The target is the molybdopterin synthase sulfur carrier subunit from Sulfurihydrogenibium.

Target sequence: MKVKVLYFSQVKDKVGKNEEEIEFEGKTLKDLVDVLVNKYPHIEDILKRSMFAVNESYETMDYNLQDNDIIAIIPPVSGG

Starting nanobody, numbered sequentially along the chain: EVQLVESGGGLVQAGGSLRLSCVASGITLGDDAQAWYRQPPGNERDWVATIYKKLTFYADSVKGRFTVSRDNAKNTLYLQMNSLEPEDTATYYCWDDDHGIWGQGTLVTVSS

Co-folded model of the target and the binder:
């Protein structure tokens, strides 16, 4: 399937882009996260602490994605 | 001088509404990412809502009650808060993601 991923804050800085289309074989948000960790191994720790919103709503790792879903990765704030 | 300044907080009864404003100076909000966070008394700062281009994202606890928006002509980010509950009591902070800047915060107190 193909989805769009939006990167914010330190995840955006470490990936080097605001958004990316990801094509992968799988169906869950967990499957997408595994693909992202394989592509960008250096962000694994921040992804474990991030919240994931799919199409405007927070979702859990077991959520079943659909083609053209938009996933926002909201990392924790590093203080003010 | 780059800053974000929140306003519109105050005391409101449960079920009421408030609109928060965040005026940016020294930067242009544009189509970049901005967000609202809140810090309840004695707790950590929690994510509330994010806007990026025309896309909006909400924490589960506020979805359907809060609306984030942006007026680029006024260089201002808004948070419309409806159906307020005592659990919404917090200091609300504006965040600009591209520049890594926080506002000073505005206190919202919701009484029962």
């Amino acid at each position: 399937m193909k989805v769009k991923v939006l990167y914010f804050s330190q995840v955006k800085d470490k990936v080097g882009k605001n958004e990316e289309e990801i094509e992968f074989e799988g169906k869950t948000l967990k499957d997408l996260v595994d693909v992202l960790v394989n592509k960008y191994p250096h962000i694994e720790d921040i992804l474990k602490r991030s919240m994931f919103a799919v199409n405007e709503s927070y979702e859990t790792m077991d959520y079943n994605l659909q083609d053209n879903d938009i996933i926002a990765i909201i990392p924790p704030v590093s203080g003010g | 001088e780059v800053q974000l300044v929140e306003s519109g907080g105050g005391l409101v009864q449960a079920g009421g509404s408030l609109r928060l404003s965040c005026v940016a100076s020294g930067i242009t909000l544009g189509d970049d990412a901005q967000a609202w966070y809140r810090q309840p008394p004695g707790n950590e700062r929690d994510w509330v809502a994010t806007i990026y281009k025309k896309l909006t994202f909400y924490a589960d606890s506020v979805k359907g009650r809060f609306t984030v928006s942006r007026d680029n002509a006024k260089n201002t980010l808004y948070l419309q808060m409806n159906s307020l509950e005592p659990e919404d009591t917090a200091t609300y902070y504006c965040w600009d993601d591209d520049h890594g800047i926080w506002g000073q915060g505005t206190l919202v107190t919701v009484s029962s």

Every structure and every effect on binding described here is computed, not measured.

## Mutant 1: F57Y and D97N

Problem: In the binder's CDR2, F57 lies against target L6, A53, E56 and A72. In CDR3, D97 touches target F8, hydrogen-bonds to S9 and forms a salt bridge with K12. If I introduce F57Y and D97N, does predicted binding go down?

Solution: Yes, it drops sharply, and no reliable pose emerges. Losing the charge that pairs with target K12 is a plausible cost, but this mutant cannot separate the two changes.

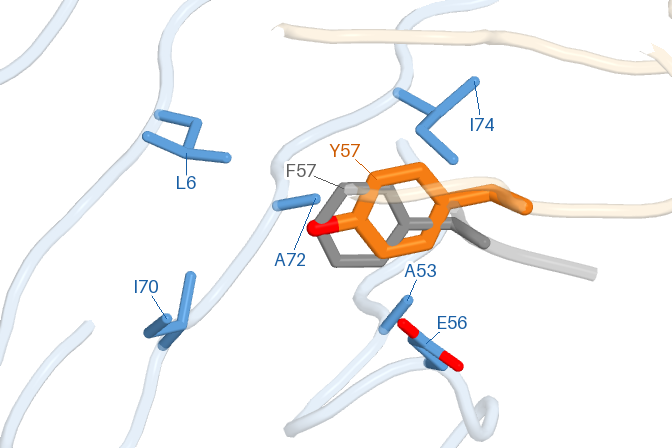
F57Y near target L6, A53, E56 and A72, with the old side chain gray, the new one orange and target residues blue. Each close-up shows one of several predicted models, with close polar atoms joined by dashes; the text counts only contacts that most of the models share.

## Mutant 2: D97Q

Problem: Binder D97 engages target F8, S9 and K12. Is D97Q, with its longer, neutral side chain, harmful or helpful?

Solution: Harmful, the prediction says. Q97 still touches target F8 but loses the bonds to S9 and K12, and a backbone hydrogen bond between binder Y58 and target E56 also goes. The site seems to favor a short, charged partner.

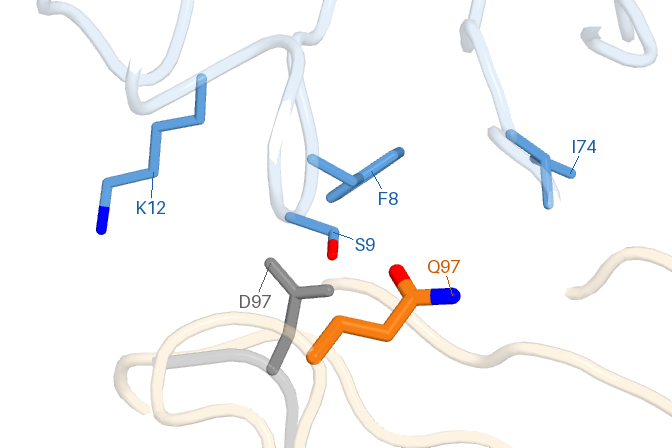
D97Q beside target F8, S9 and K12.

## Mutant 3: F57R and D97Y

Problem: Binder F57 covers the mostly nonpolar patch around target L6 and A72, while D97 pairs with target K12. Honestly, is F57R with D97Y bad news for binding?

Solution: Yes, predicted binding suffers badly, and the complex cannot be placed with confidence. A charge on a greasy patch and a bulky ring in place of an acid could each be responsible.

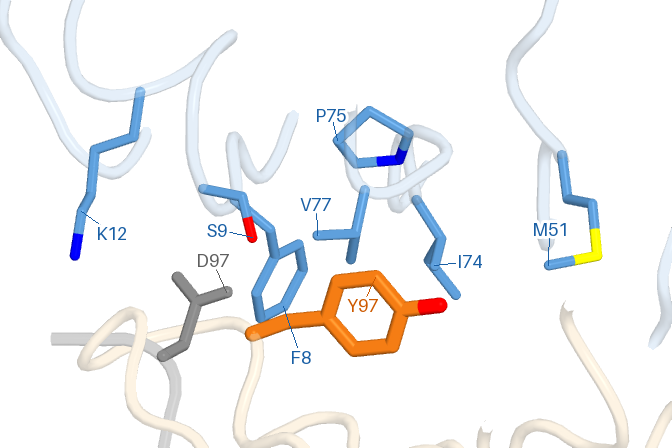
D97Y with target F8, S9, K12 and I74.

## Mutant 4: D32N and H99N

Problem: Neither D32 in the binder's CDR1 nor H99 in CDR3 keeps steady contact with the target. Is the D32N, H99N mutant a stronger binder?

Solution: No, it is predicted to bind about as well. Neither asparagine finds a lasting partner, which probably explains the indifference. The starting sequence remains the working design.

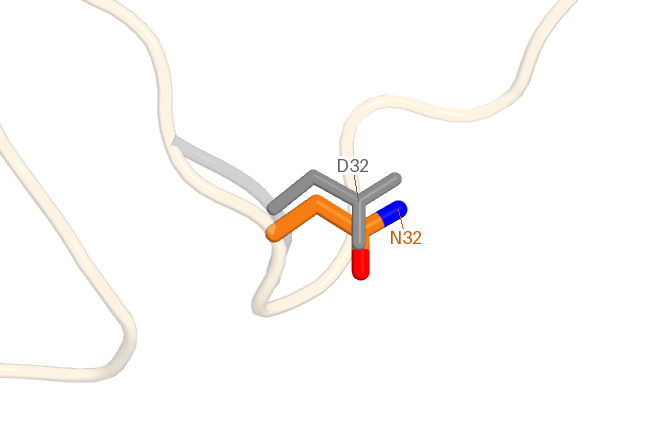
D32N, with no target residue near enough to draw.

## Mutant 5: A33Q and T50E

Problem: Binder A33 in CDR1 and T50 in CDR2 both rest against target F8. If I introduce A33Q and T50E, does predicted binding go down?

Solution: Yes, steeply, with no trustworthy pose. Two longer polar side chains may be hard to accommodate around one nonpolar ring, though neither can be blamed individually.

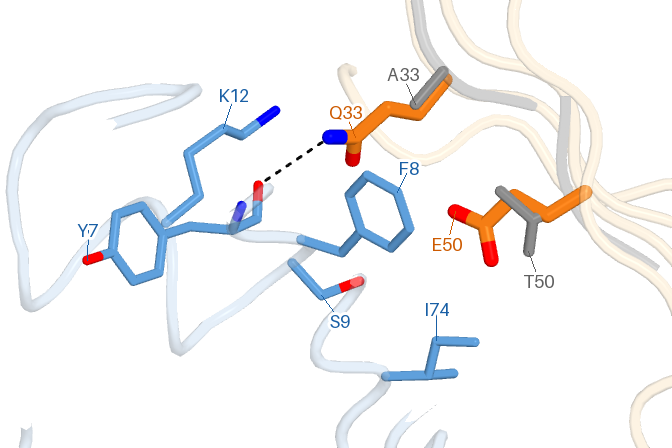
A33Q and T50E around target F8, S9 and I74.

## Mutant 6: W95L

Problem: W95 in the binder's CDR3 only grazes target S9. Is W95L harmful or helpful?

Solution: Neither, going by the prediction, so W95 stays. Leucine brushes target S9 just as lightly, and binder R45 picks up contact with target V77. The large ring apparently contributes little to this interface.

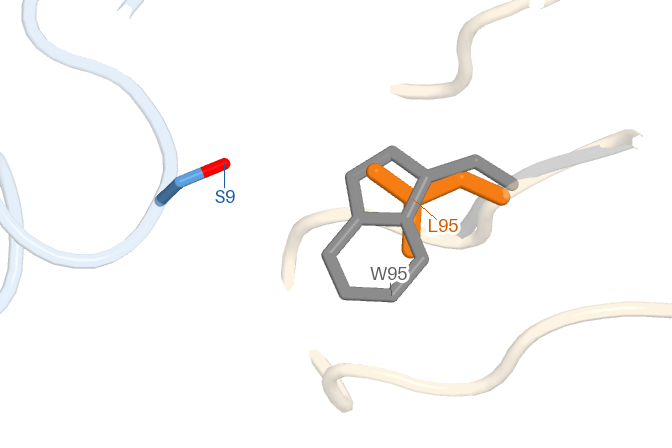
W95L near target S9.

## Mutant 7: Y58H

Problem: Binder Y58, in CDR2, shares a backbone-to-backbone hydrogen bond with target E56. Is Y58H bad news for binding?

Solution: No, the prediction is neutral, and the change is not kept. H58 hardly reaches target E56, while binder R45 again meets target V77. That backbone bond seems dispensable, or its loss is offset.

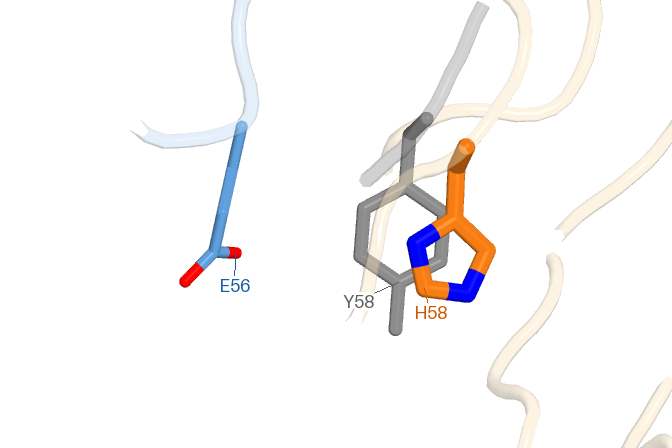
Y58H next to target E56.

## Mutant 8: T50Y

Problem: Binder T50 sits against target F8. Is the bulkier T50Y mutant a stronger binder?

Solution: No, modelled binding is about equal, so T50 stays. Y50 touches target F8 and also I74, but binder D97 loses a hydrogen bond to target S9. There is room for a ring here, though gain and loss may cancel.

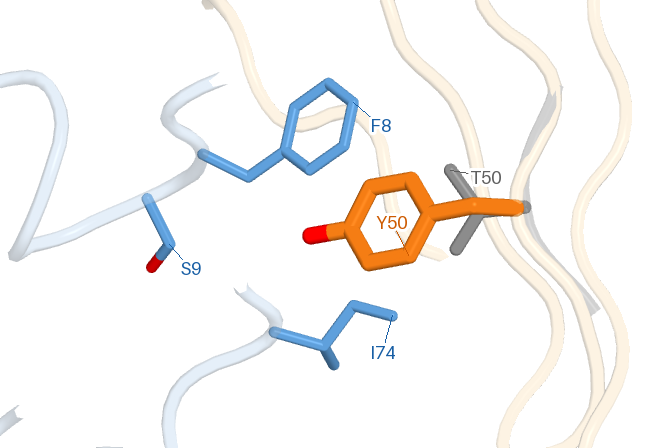
T50Y with target F8, S9 and I74.

## Mutant 9: F57G

Problem: The ring of binder F57 spans target L6, A53, E56 and A72. If I introduce F57G, does predicted binding go down?

Solution: Yes, it plunges, and no dependable pose remains. Glycine leaves the patch uncovered and makes the backbone more flexible. Because this change comes alone, it suggests that position 57 is an anchor.

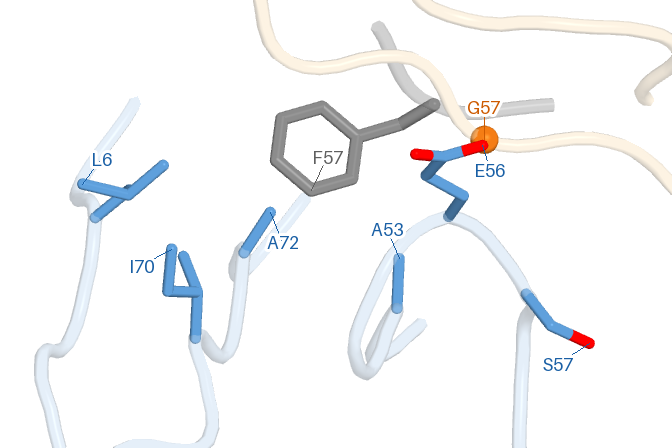
F57G facing target L6, A53, E56 and A72.

## Mutant 10: F57L and Y58F

Problem: Binder F57 covers that same patch, and its neighbor Y58 bonds through the backbone to target E56. Is F57L with Y58F harmful or helpful?

Solution: Harmful, in the model. L57 touches only target E56, F58 makes no lasting contact, and binder L55 comes away from target I70. Leucine may be too small to replace the ring, although Y58F could share the blame.

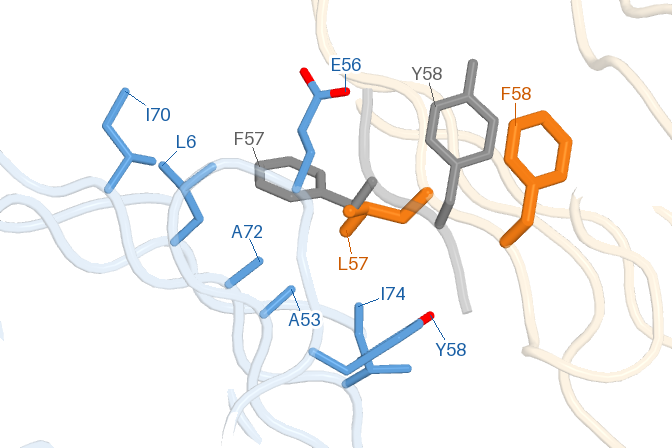
F57L and Y58F near target L6, A53, E56 and I70.

## Mutant 11: Y52H

Problem: Y52 in the binder's CDR2 leans on target L6 and F8 and hydrogen-bonds to E19. Frankly, is Y52H bad news for binding?

Solution: Yes, predicted binding suffers. H52 retains only target F8. Binder T50 also loses target F8, and binder K53 loses its salt bridge to target E19. Tyrosine probably suits the spot because its ring covers nonpolar surface while its hydroxyl reaches the acid.

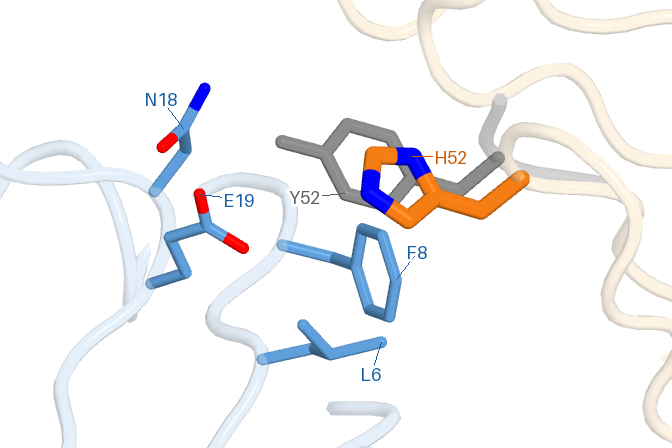
Y52H among target L6, F8 and E19.

## Mutant 12: F57N

Problem: Binder F57 contacts target L6, A53, E56 and A72. Is the F57N mutant a stronger binder?

Solution: No, it is predicted to be far weaker, with no convincing pose. A small polar amide is likely a poor cover for these largely nonpolar strand residues.

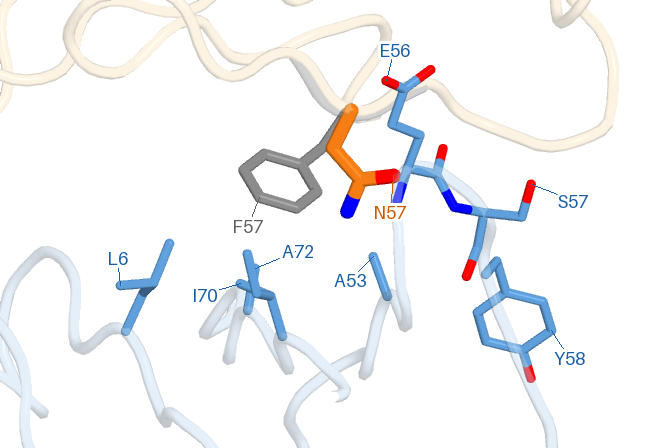
F57N laid onto the earlier design's pose, near target L6, A53, E56 and A72.

## Mutant 13: L55Y

Problem: L55 in the binder's CDR2 touches only target I70. If I introduce L55Y, does predicted binding go down?

Solution: No, it goes up, and this mutant becomes the working design. Y55 keeps target I70, adds L6 and hydrogen-bonds to K4. Elsewhere, binder T56 gains a hydrogen bond to target E56, and binder W95 meets target V77. The larger ring probably extends the nonpolar contact while offering a hydroxyl at its polar edge.

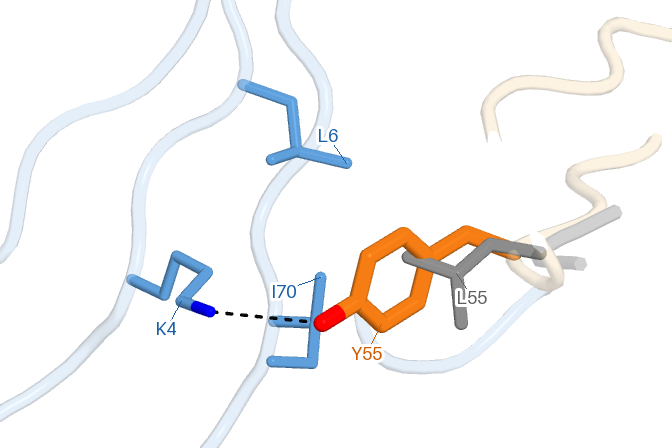
L55Y with target K4, L6 and I70.

## Mutant 14: A33D

Problem: In the working design, now carrying Y55, binder A33 rests on target F8. Is A33D harmful or helpful?

Solution: Harmful, by prediction, so A33 stays. D33 keeps target F8 and forms a salt bridge with K12, but the pose shifts. Binder Y52 gains target N18, and binder F57 trades target I70 for F8 and I74. The hydrogen bonds from binder Y55 to target K4 and from binder T56 to target E56 disappear. In this setting, the rearrangement may cost more than the bridge repays.

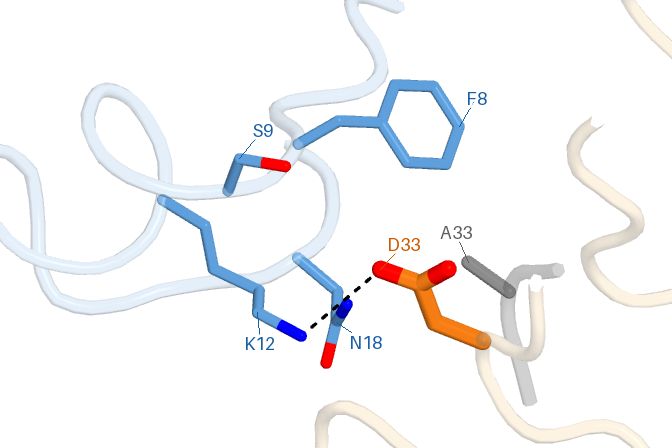
A33D beside target F8, S9 and K12.

## Mutant 15: F57Y

Problem: In the working design, binder F57 touches target L6, A53, E56, I70 and A72. Is F57Y on its own bad news for binding?

Solution: No, predicted binding is about level, and F57 stays. Y57 gives up target I70 but gains F8 and I74, and binder W47 meets target Y58. Binder T56 now bonds to target E56 through the backbone, binder Y58 switches its bond from target E56 to target Y58, and binder Y55 lets go of target K4. This looks like an even trade, and it casts suspicion on D97N in mutant 1, although that background differed.

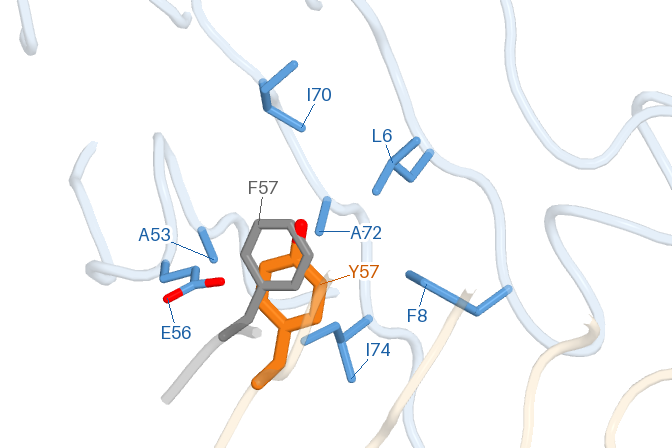
F57Y over target L6, F8, A53, E56, A72 and I74.

## Mutant 16: T56S

Problem: T56 in the binder's CDR2 hydrogen-bonds to target E56. Is the T56S mutant a stronger binder?

Solution: No, it is expected to bind about as well, and T56 is retained. S56 only skims target E56, suggesting that this hydrogen bond is worth little.

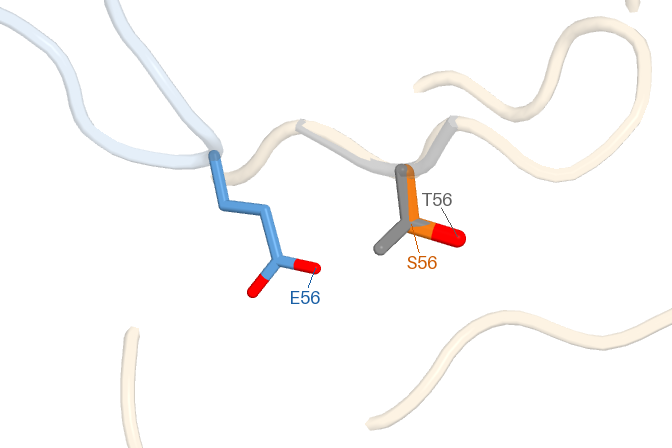
T56S next to target E56.

## Mutant 17: F57H

Problem: Binder F57 lies across target L6, A53, E56, I70 and A72. If I introduce F57H, does predicted binding go down?

Solution: Yes, it falls a long way, and no credible pose is found. Being aromatic is apparently not enough, perhaps because histidine's ring is smaller and more polar than that of phenylalanine or tyrosine.

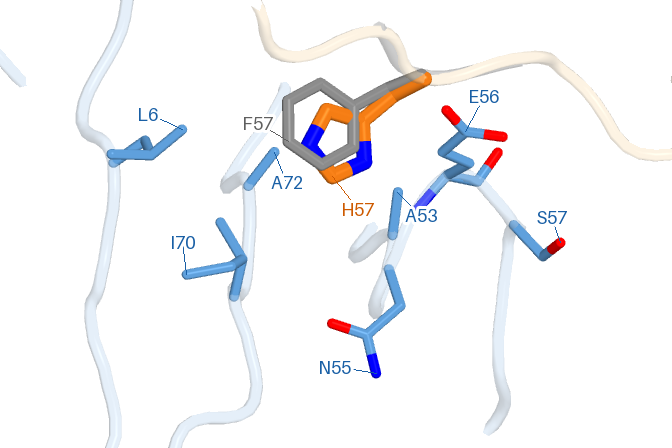
F57H laid onto the earlier design's pose, near target L6, A53, E56, I70 and A72.

## Mutant 18: D97T

Problem: Binder D97 touches target F8, hydrogen-bonds to both the side chain and backbone of S9, and pairs with K12. Is D97T harmful or helpful?

Solution: Very harmful, the model suggests. T97 keeps only a faint touch on target S9, and binder Y55 loses its bond to target K4. Neither long glutamine nor short threonine replaces aspartate, so the carboxylate itself probably matters.

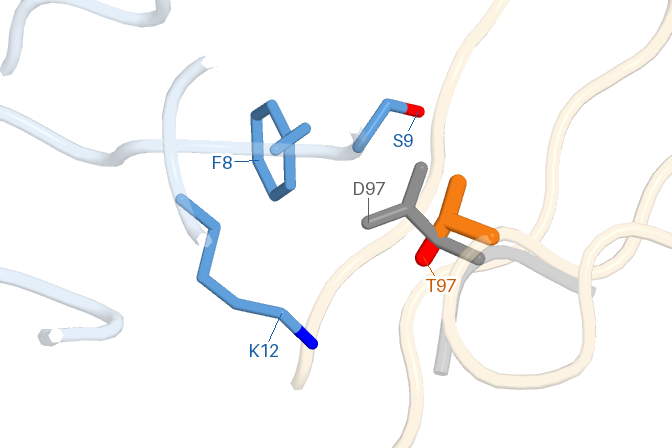
D97T with target F8, S9 and K12.

## Mutant 19: A33D and F57Y

Problem: Binder A33 rests on target F8, and binder F57 covers the patch around target L6 and A72. Is combining A33D and F57Y bad news for binding?

Solution: No, good news: predicted binding rises, and both changes join the working design. D33 touches target F8 and bridges to K12, while Y57 spreads over target L6, F8, A53, E56, A72 and I74. Binder Y52 gains target N18. As in mutant 15, binder T56 and Y58 form new backbone bonds in place of their old bonds, and the link to target K4 is lost.

Separately, A33D hurt the prediction and F57Y was neutral, so the gain belongs to the pair. Y57 may suit the arrangement that D33 encourages, but the contacts do not settle this.

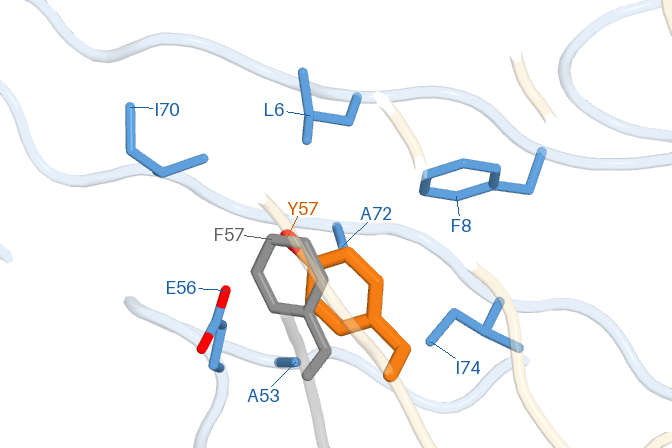
F57Y over target L6, F8, A53, E56, A72 and I74.

## What the target favors

The best design is mutant 19, which carries A33D, L55Y and F57Y. It is predicted to bind far better than the start, with moderate confidence in its interface.

Final sequence: EVQLVESGGGLVQAGGSLRLSCVASGITLGDDDQAWYRQPPGNERDWVATIYKKYTYYADSVKGRFTVSRDNAKNTLYLQMNSLEPEDTATYYCWDDDHGIWGQGTLVTVSS

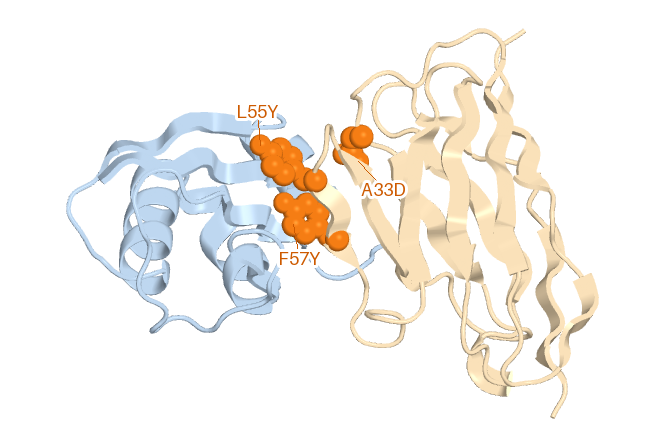
The whole final complex, with the target pale blue, the binder pale orange and side chains that differ from the start as orange spheres.

The predictions favor large aromatic side chains from CDR2 over the target's nonpolar strands, around L6, F8, I70, A72 and I74. Binder position 57 needs phenylalanine or tyrosine. Tyrosine beats histidine at binder 52, where it also reaches target E19, and beats leucine at binder 55, although its bond to target K4 does not survive in the final design. Binder W47 and Y37 add contact around target M51, I74 and V77, but were never varied.

The predictions also favor acids around target K12. Binder D97 appears essential, D98 joins it, and D33 helps when paired with Y57. Binder positions 32, 50, 56, 58, 95 and 99 each tolerate at least one substitute without predicted gain.

By these predictions, avoid small or strongly polar side chains at binder 57, removal of the charge at 97, and glutamine at 33 together with glutamate at 50. Judge a new salt bridge by what happens to the rest of the interface, since the same change can hurt alone and help in combination.